Student: The target is a Cro/Cl family transcriptional regulator from Burkholderiaceae, and the site spans parts of its helices and adjoining loops. The binder is a nanobody, numbered sequentially along its chain rather than by an antibody scheme.

Target sequence: MDTFRTYFKGLTKAERDALAKQVGTTAAYLWQIAYKQRRCNESMAIEIEKASQRAVTVEDLRPDVDWAYVRNSAQSIADSEIVDRAQASDDAQPPVGRGSAARHKKSSQ

Starting nanobody: QLQLVESGGGLVQAGGSMRLSCAASRNIEYMTVGWHRQAPGKQRELVAKIFFTSPEYADSVKGRFTISRDNTKNTVYLQMNSLKVEDTAVYYCAASFPSLGIEYWGQGTQVTVSS

Structure prediction before any mutation:
Amino acid sequence: MDTFRTYFKGLTKAERDALAKQVGTTAAYLWQIAYKQRRCNESMAIEIEKASQRAVTVEDLRPDVDWAYVRNSAQSIADSEIVDRAQASDDAQPPVGRGSAARHKKSSQ
Amino acid sequence: QLQLVESGGGLVQAGGSMRLSCAASRNIEYMTVGWHRQAPGKQRELVAKIFFTSPEYADSVKGRFTISRDNTKNTVYLQMNSLKVEDTAVYYCAASFPSLGIEYWGQGTQVTVSS
């Protein structure tokens, strides 16, 4: 069952209009997405996820995008910066602080 | 449009238990649903709310009250245990899409806890 279609069909007209306004589009455009007549772009998928409080996710709307990679990027980015600084460490295990500590979240802002 | 109808209120002795029910006129699965209460002379306050499986409780009711929902019956429940006189209030069922600024309210049911 298509999650967005089920979610969107279950709304009243006023609720659908409010969703469209929050997302920055029209209810007609969202109907086209719900029935696969139009592809939901990535930024709109994010706005729908936010507006629905994750009742509908970006994975539901765009399963073709590697969202798993994107969702984990902040920690991986932070870890990469730490590994770069620790590149010259010898083969002895660090006493504290593992080789996979955090890096800055630049993609989630 | 959404209609919410509370039931199960009434008179109960302190230390007792009571279960409130809220029947919705349509599917509320994707909504934040919950209970608020208003005691005489006081502002309405949140008691408990739930979105999917994630409940939140006011500090004054934690450990005593449990919110649950049955989506197949479009119904929300509030189990109230170890009731205190200060729990006396009109209890309102609410359902909302918080990110959309849309709220629906029931008419309320009176709960009176006697000592």

How do they meet?

Tutor: All structures and outcomes here are computed, with no experimental measurements behind them. The nanobody's CDR3 loop lies across target residues L11, E15, A18, L19, Q22, A51 and Q53. CDR1 reaches the target's Y7, E15 and A55, and CDR2 meets Q53 and A55. Each round is compared with the working design, the best one so far.

Student: The first round is T32R+F52Y+L100W. In the binder, T32 grazes target Q53, F52 rests on target A55, and L100 lies against target A18, L19 and Q22. What happens?

Tutor: The variant scores far below the start, which remains the working design. It has no reliable pose, so there are no new contacts to read. Every substitution adds bulk, making crowding plausible, but none can be blamed individually.

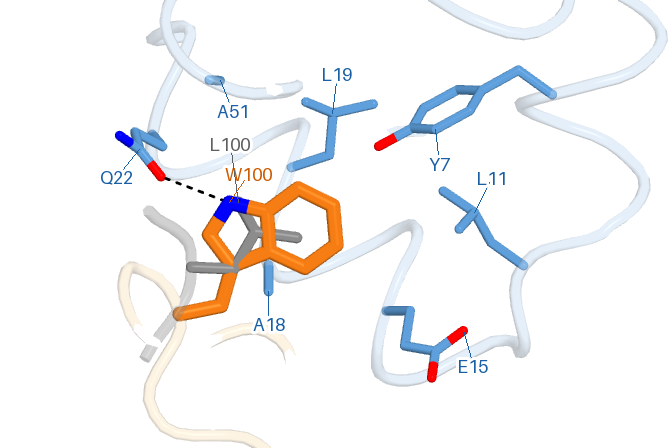
L100W is shown near target A18, L19 and Q22, with the old side chain gray, the new one orange and target residues blue. Dashes in these pictures mark polar contacts in a single prediction; the text counts only contacts that most of the models share.

Student: What about I102H? That CDR3 isoleucine sits against target E15.

Tutor: It comes out far behind in the prediction, and the nanobody cannot be placed with confidence. Glutamate has a hydrocarbon stretch before its charged tip, which isoleucine may cover better than a polar histidine ring does.

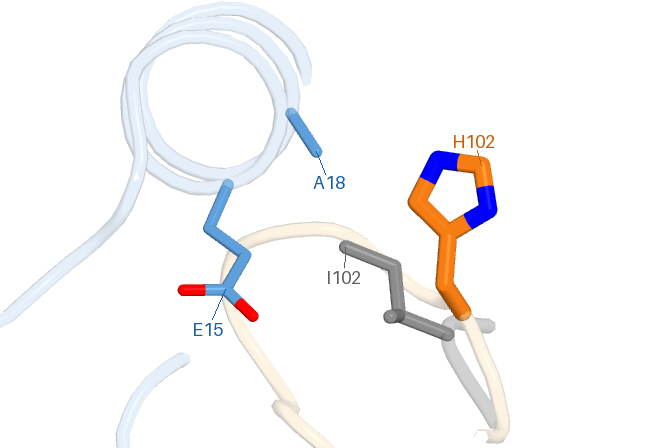
I102H is laid onto the earlier design's pose beside target E15 and A18.

Student: S99 in CDR3 touches target A51 and hydrogen-bonds through its own backbone to target Q53. How does S99A do?

Tutor: It scores about level with the working design, so serine stays. Alanine keeps both interactions, presumably because neither needs the serine hydroxyl.

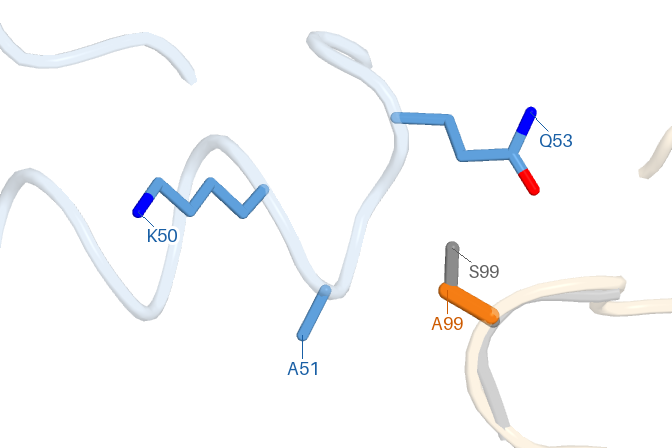
S99A is shown with target K50, A51 and Q53.

Student: And Y30I in CDR1, where the tyrosine lies against target Y7 and A55?

Tutor: The prediction hardly changes, and Y30 is kept. Isoleucine still meets Y7 but no longer reaches A55, suggesting that nonpolar contact with Y7 supplies much of this position's value.

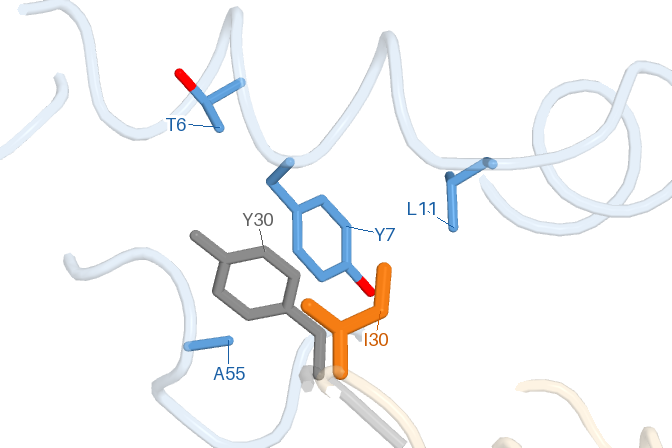
Y30I appears among target T6, Y7, L11 and A55.

Student: F52L replaces the CDR2 ring that rests on target A55. What follows?

Tutor: This variant is expected to be a stronger binder and becomes the working design. Leucine only brushes A55, so the contacts do not explain the gain.

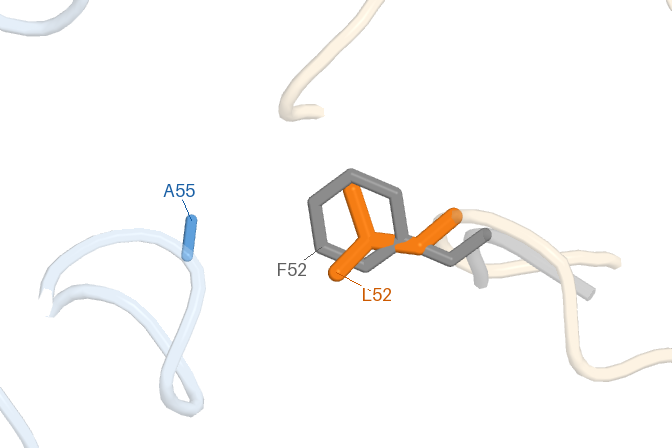
F52L is shown next to target A55.

Student: Next is R26S+F97V+Y104K. R26 in CDR1 forms a salt bridge with target E15. In CDR3, F97 covers target L11 and E15, and Y104 hydrogen-bonds to E15. What is the result?

Tutor: It falls far behind in the prediction, with no dependable pose, and is dropped. Disrupting the cluster around E15 is a likely cause, though this round cannot separate the substitutions.

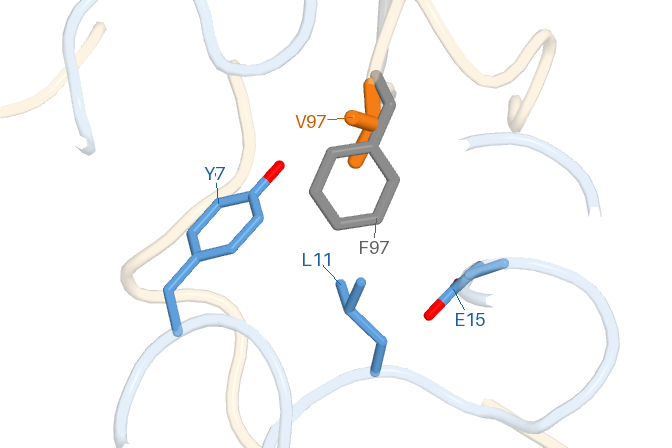
F97V is overlaid on the earlier design's pose with target Y7, L11 and E15.

Student: P98L+L100Y+Y104R is all within CDR3. P98 rests on target Q53, L100 on target A18, L19 and Q22, and Y104 bonds to target E15. How does it fare?

Tutor: It scores far below the working design, which stands. No trustworthy complex emerges. Arginine could in principle pair with E15, but the variant also loses proline's rigidity and puts a larger ring against the helix. Any of these changes might be responsible.

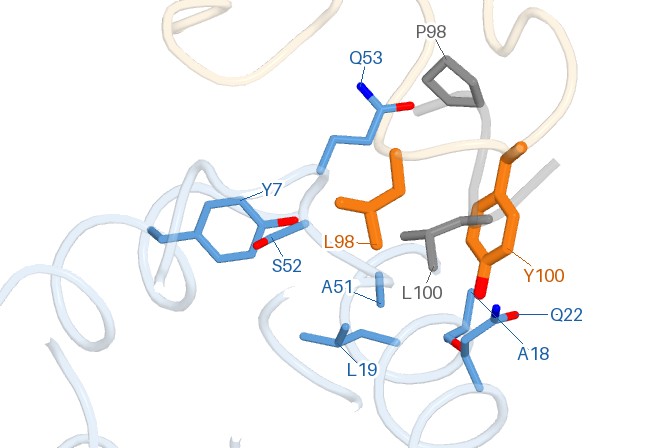
L100Y and P98L are laid onto the earlier design's pose near target A18, L19, Q22 and Q53.

Student: What does F97V do alone, replacing the ring over target L11 and E15?

Tutor: It is expected to be a much weaker binder, so F97 stays. Its placement is uncertain, but valine is probably too short to span that surface. This substitution could by itself account for the drop with R26S+F97V+Y104K, although that does not clear the other two.

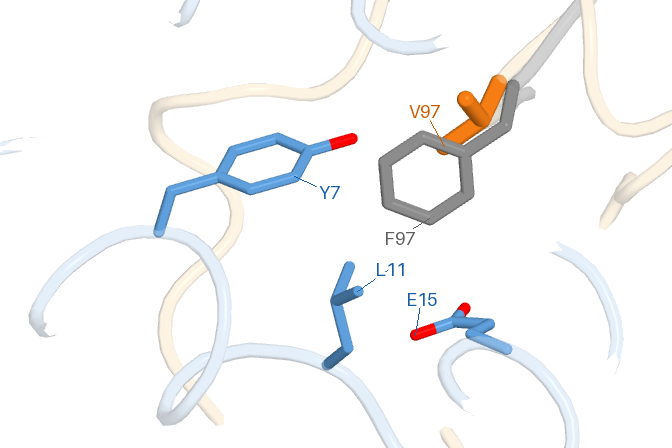
F97V is shown with target Y7, L11 and E15.

Student: F51 in CDR2 leans on target Q53. What about F51L?

Tutor: The two come out roughly even in the prediction, and F51 remains. Leucine also lies against Q53, so an aromatic ring seems unnecessary for that contact.

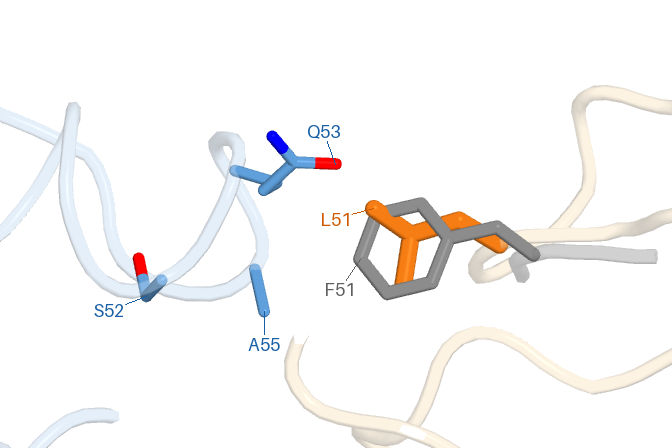
F51L appears beside target S52, Q53 and A55.

Student: P98N changes the CDR3 proline that also rests on target Q53. Where does it land?

Tutor: Far below the working design, so it is set aside. N98 makes a backbone hydrogen bond to Q53, and binder S99 gains a hydrogen bond to Q53 too. These apparently cannot make up for proline's packing or its restraint on the loop. New hydrogen bonds often gain little, since they replace bonds to water.

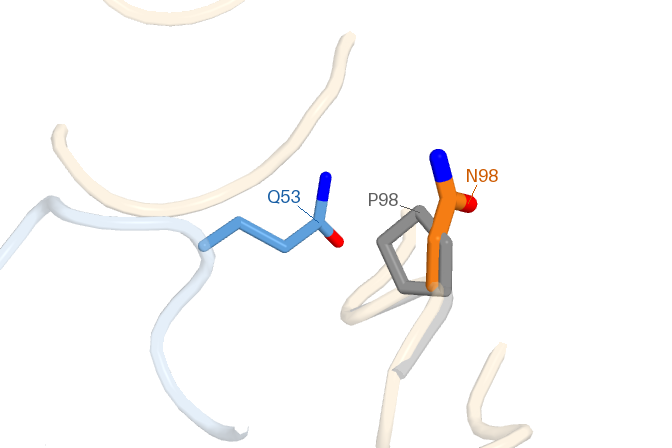
P98N is shown alongside target Q53.

Student: And R26G, at the CDR1 arginine that pairs with target E15?

Tutor: The prediction puts it far behind, without a settled binding pose, and R26 is retained. Glycine cannot form the salt bridge and also loosens the backbone, and either effect could contribute.

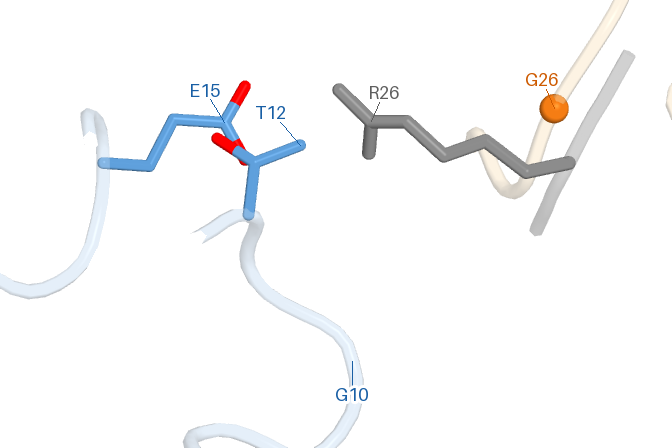
R26G is drawn with target G10, T12 and E15.

Student: F51I returns to the CDR2 ring on target Q53. What does it do?

Tutor: It scores about the same, leaving the working design unchanged. Isoleucine only skims Q53, while binder L52 settles against target A55. The gain at one position may offset the loss at the other.

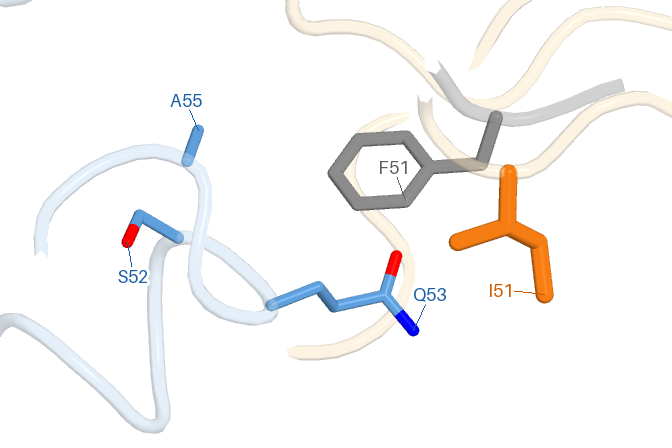
F51I is shown near target S52, Q53 and A55.

Student: S99A comes up again, now with L52 in the binder. Here S99 touches target A51 and hydrogen-bonds to the backbone of target K50. How does it compare?

Tutor: This time it scores below the working design and is not kept. Alanine retains the A51 contact but loses the K50 bond. The hydroxyl seems to have a role here that it lacked in the starting design, so the same substitution carries a different cost.

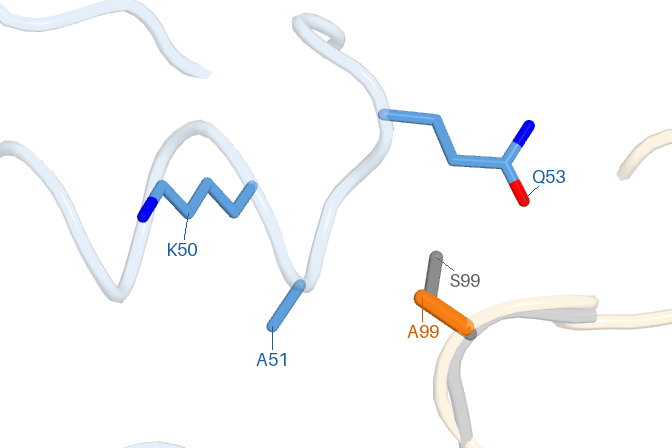
S99A appears with target K50, A51 and Q53.

Student: What about L100E, where the CDR3 leucine nestles against target A18, L19 and Q22?

Tutor: A much weaker binder is expected, and leucine stays. No convincing pose is found. This helical patch is largely nonpolar, so glutamate would probably give up water without finding a positive partner.

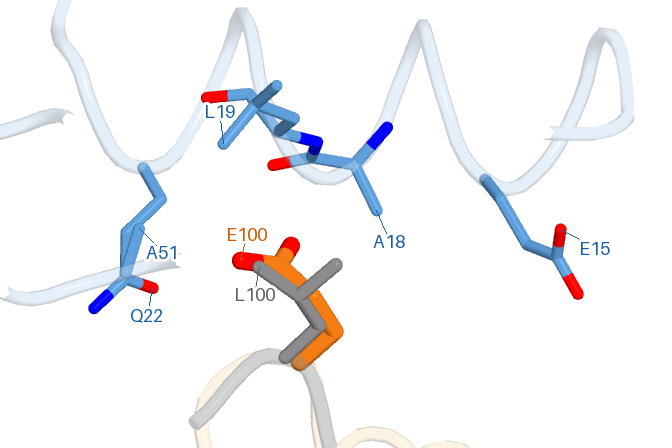
L100E is laid onto the earlier design's pose among target E15, A18, L19, Q22 and A51.

Student: P98S puts serine in place of the proline on target Q53. How does that go?

Tutor: It comes out behind in the prediction, so proline is kept. Serine scarcely reaches Q53, and binder S99 now rests on Q53 but loses its bond to the target K50 backbone. Together with P98N, this suggests that proline both supplies contact and positions its neighbour.

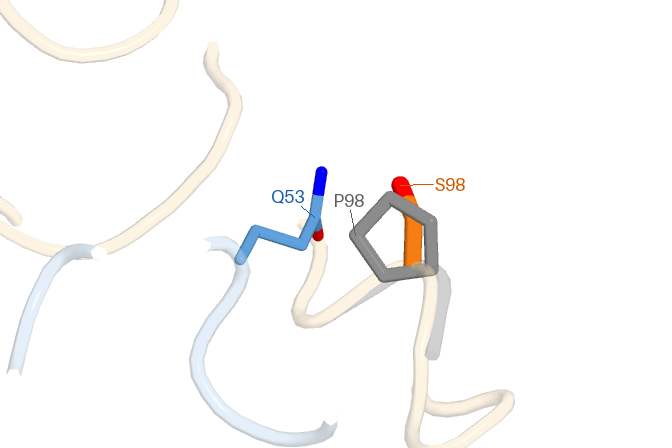
P98S is shown beside target Q53.

Student: Y30F removes the hydroxyl from the CDR1 ring lying on target Y7 and A55. What is the effect?

Tutor: It scores above the working design and is carried forward alongside F52L. Phenylalanine keeps those contacts and adds target T6. The ring may sit more snugly without its hydroxyl, while retaining a reach that isoleucine lacked.

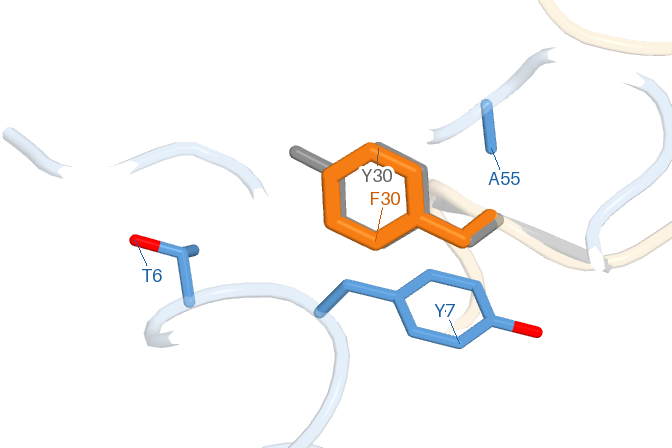
Y30F is drawn with target T6, Y7 and A55.

Student: With F30 in place, binder F51 touches both target Q53 and A55. How does F51L do now?

Tutor: It is expected to be a weaker binder, so F51 stays. Leucine holds Q53 but not A55, and binder S99 loses the backbone hydrogen bond to Q53 that it has in this working design. The ring appears to do more here than when F51L was neutral, leaving more to lose.

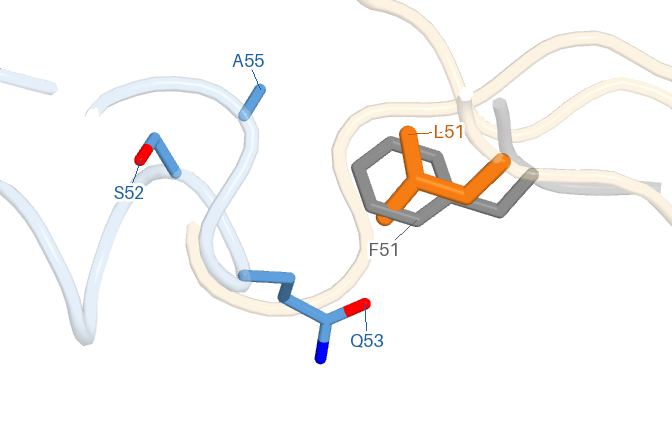
F51L is shown with target S52, Q53 and A55.

Student: What about F51Y+L52F+S99A? F51 lies on target Q53 and A55, and L52 grazes target R54 and A55. S99 touches target A51, bonds to the target K50 backbone, and bonds through its own backbone to Q53.

Tutor: The combination comes out ahead in the prediction and becomes the working design. Y51 rests on Q53 and hydrogen-bonds to the backbone of target S52 and Q53, while the restored F52 covers A55. A99 loses the K50 bond, but lies against A51 and Q53 and keeps its backbone bond to Q53. Tyrosine's new bonds may help while F52 takes over A55, but no substitution can be credited alone. Earlier rounds favored leucine at 52 and, once, serine at 99, so these positions probably depend on their surroundings.

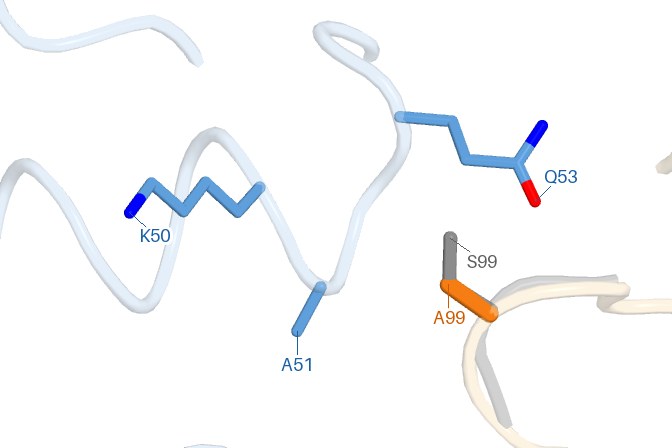
S99A is shown beside target K50, A51 and Q53.

Student: Which design is best overall?

Tutor: That one, which scores far above the start and has a confidently predicted interface. Since position 52 is phenylalanine again, its net change is Y30F+F51Y+S99A.

Final nanobody: QLQLVESGGGLVQAGGSMRLSCAASRNIEFMTVGWHRQAPGKQRELVAKIYFTSPEYADSVKGRFTISRDNTKNTVYLQMNSLKVEDTAVYYCAASFPALGIEYWGQGTQVTVSS

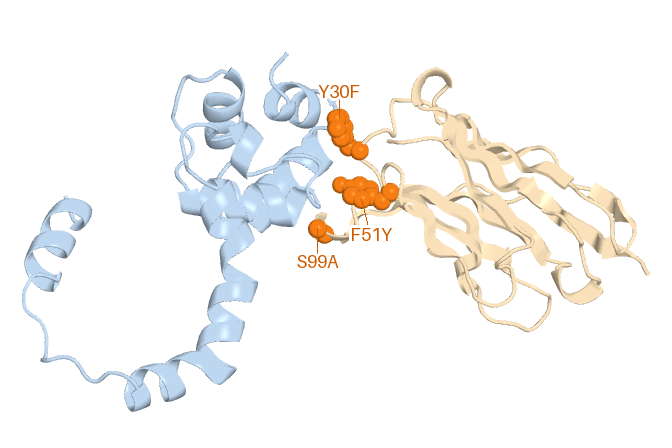
The whole final complex shows the target in pale blue and the binder in pale orange, with side chains that differ from the start as orange spheres.

Student: So what does this target want from a binder?

Tutor: The predictions favor surrounding target E15 with both polar and nonpolar partners: R26 for the salt bridge, a large ring at 97 that also covers target L11, and hydrophobic I102. Y104 adds a hydrogen bond there, though it is never changed alone. They also favor leucine at 100 against target A18, L19 and Q22, and proline at 98 against target Q53.

Elsewhere there is more latitude. Phenylalanine is favored at 30, against target T6 and Y7. The best-scoring combination has tyrosine at 51 bonding to the target backbone, a hydrophobic residue at 52 by target A55, and a small residue at 99 by target A51, and these are best judged together. The predictions argue against shrinking 97, removing the side chain at 26, or putting a negative charge at 100, histidine at 102, or a small polar residue in place of P98.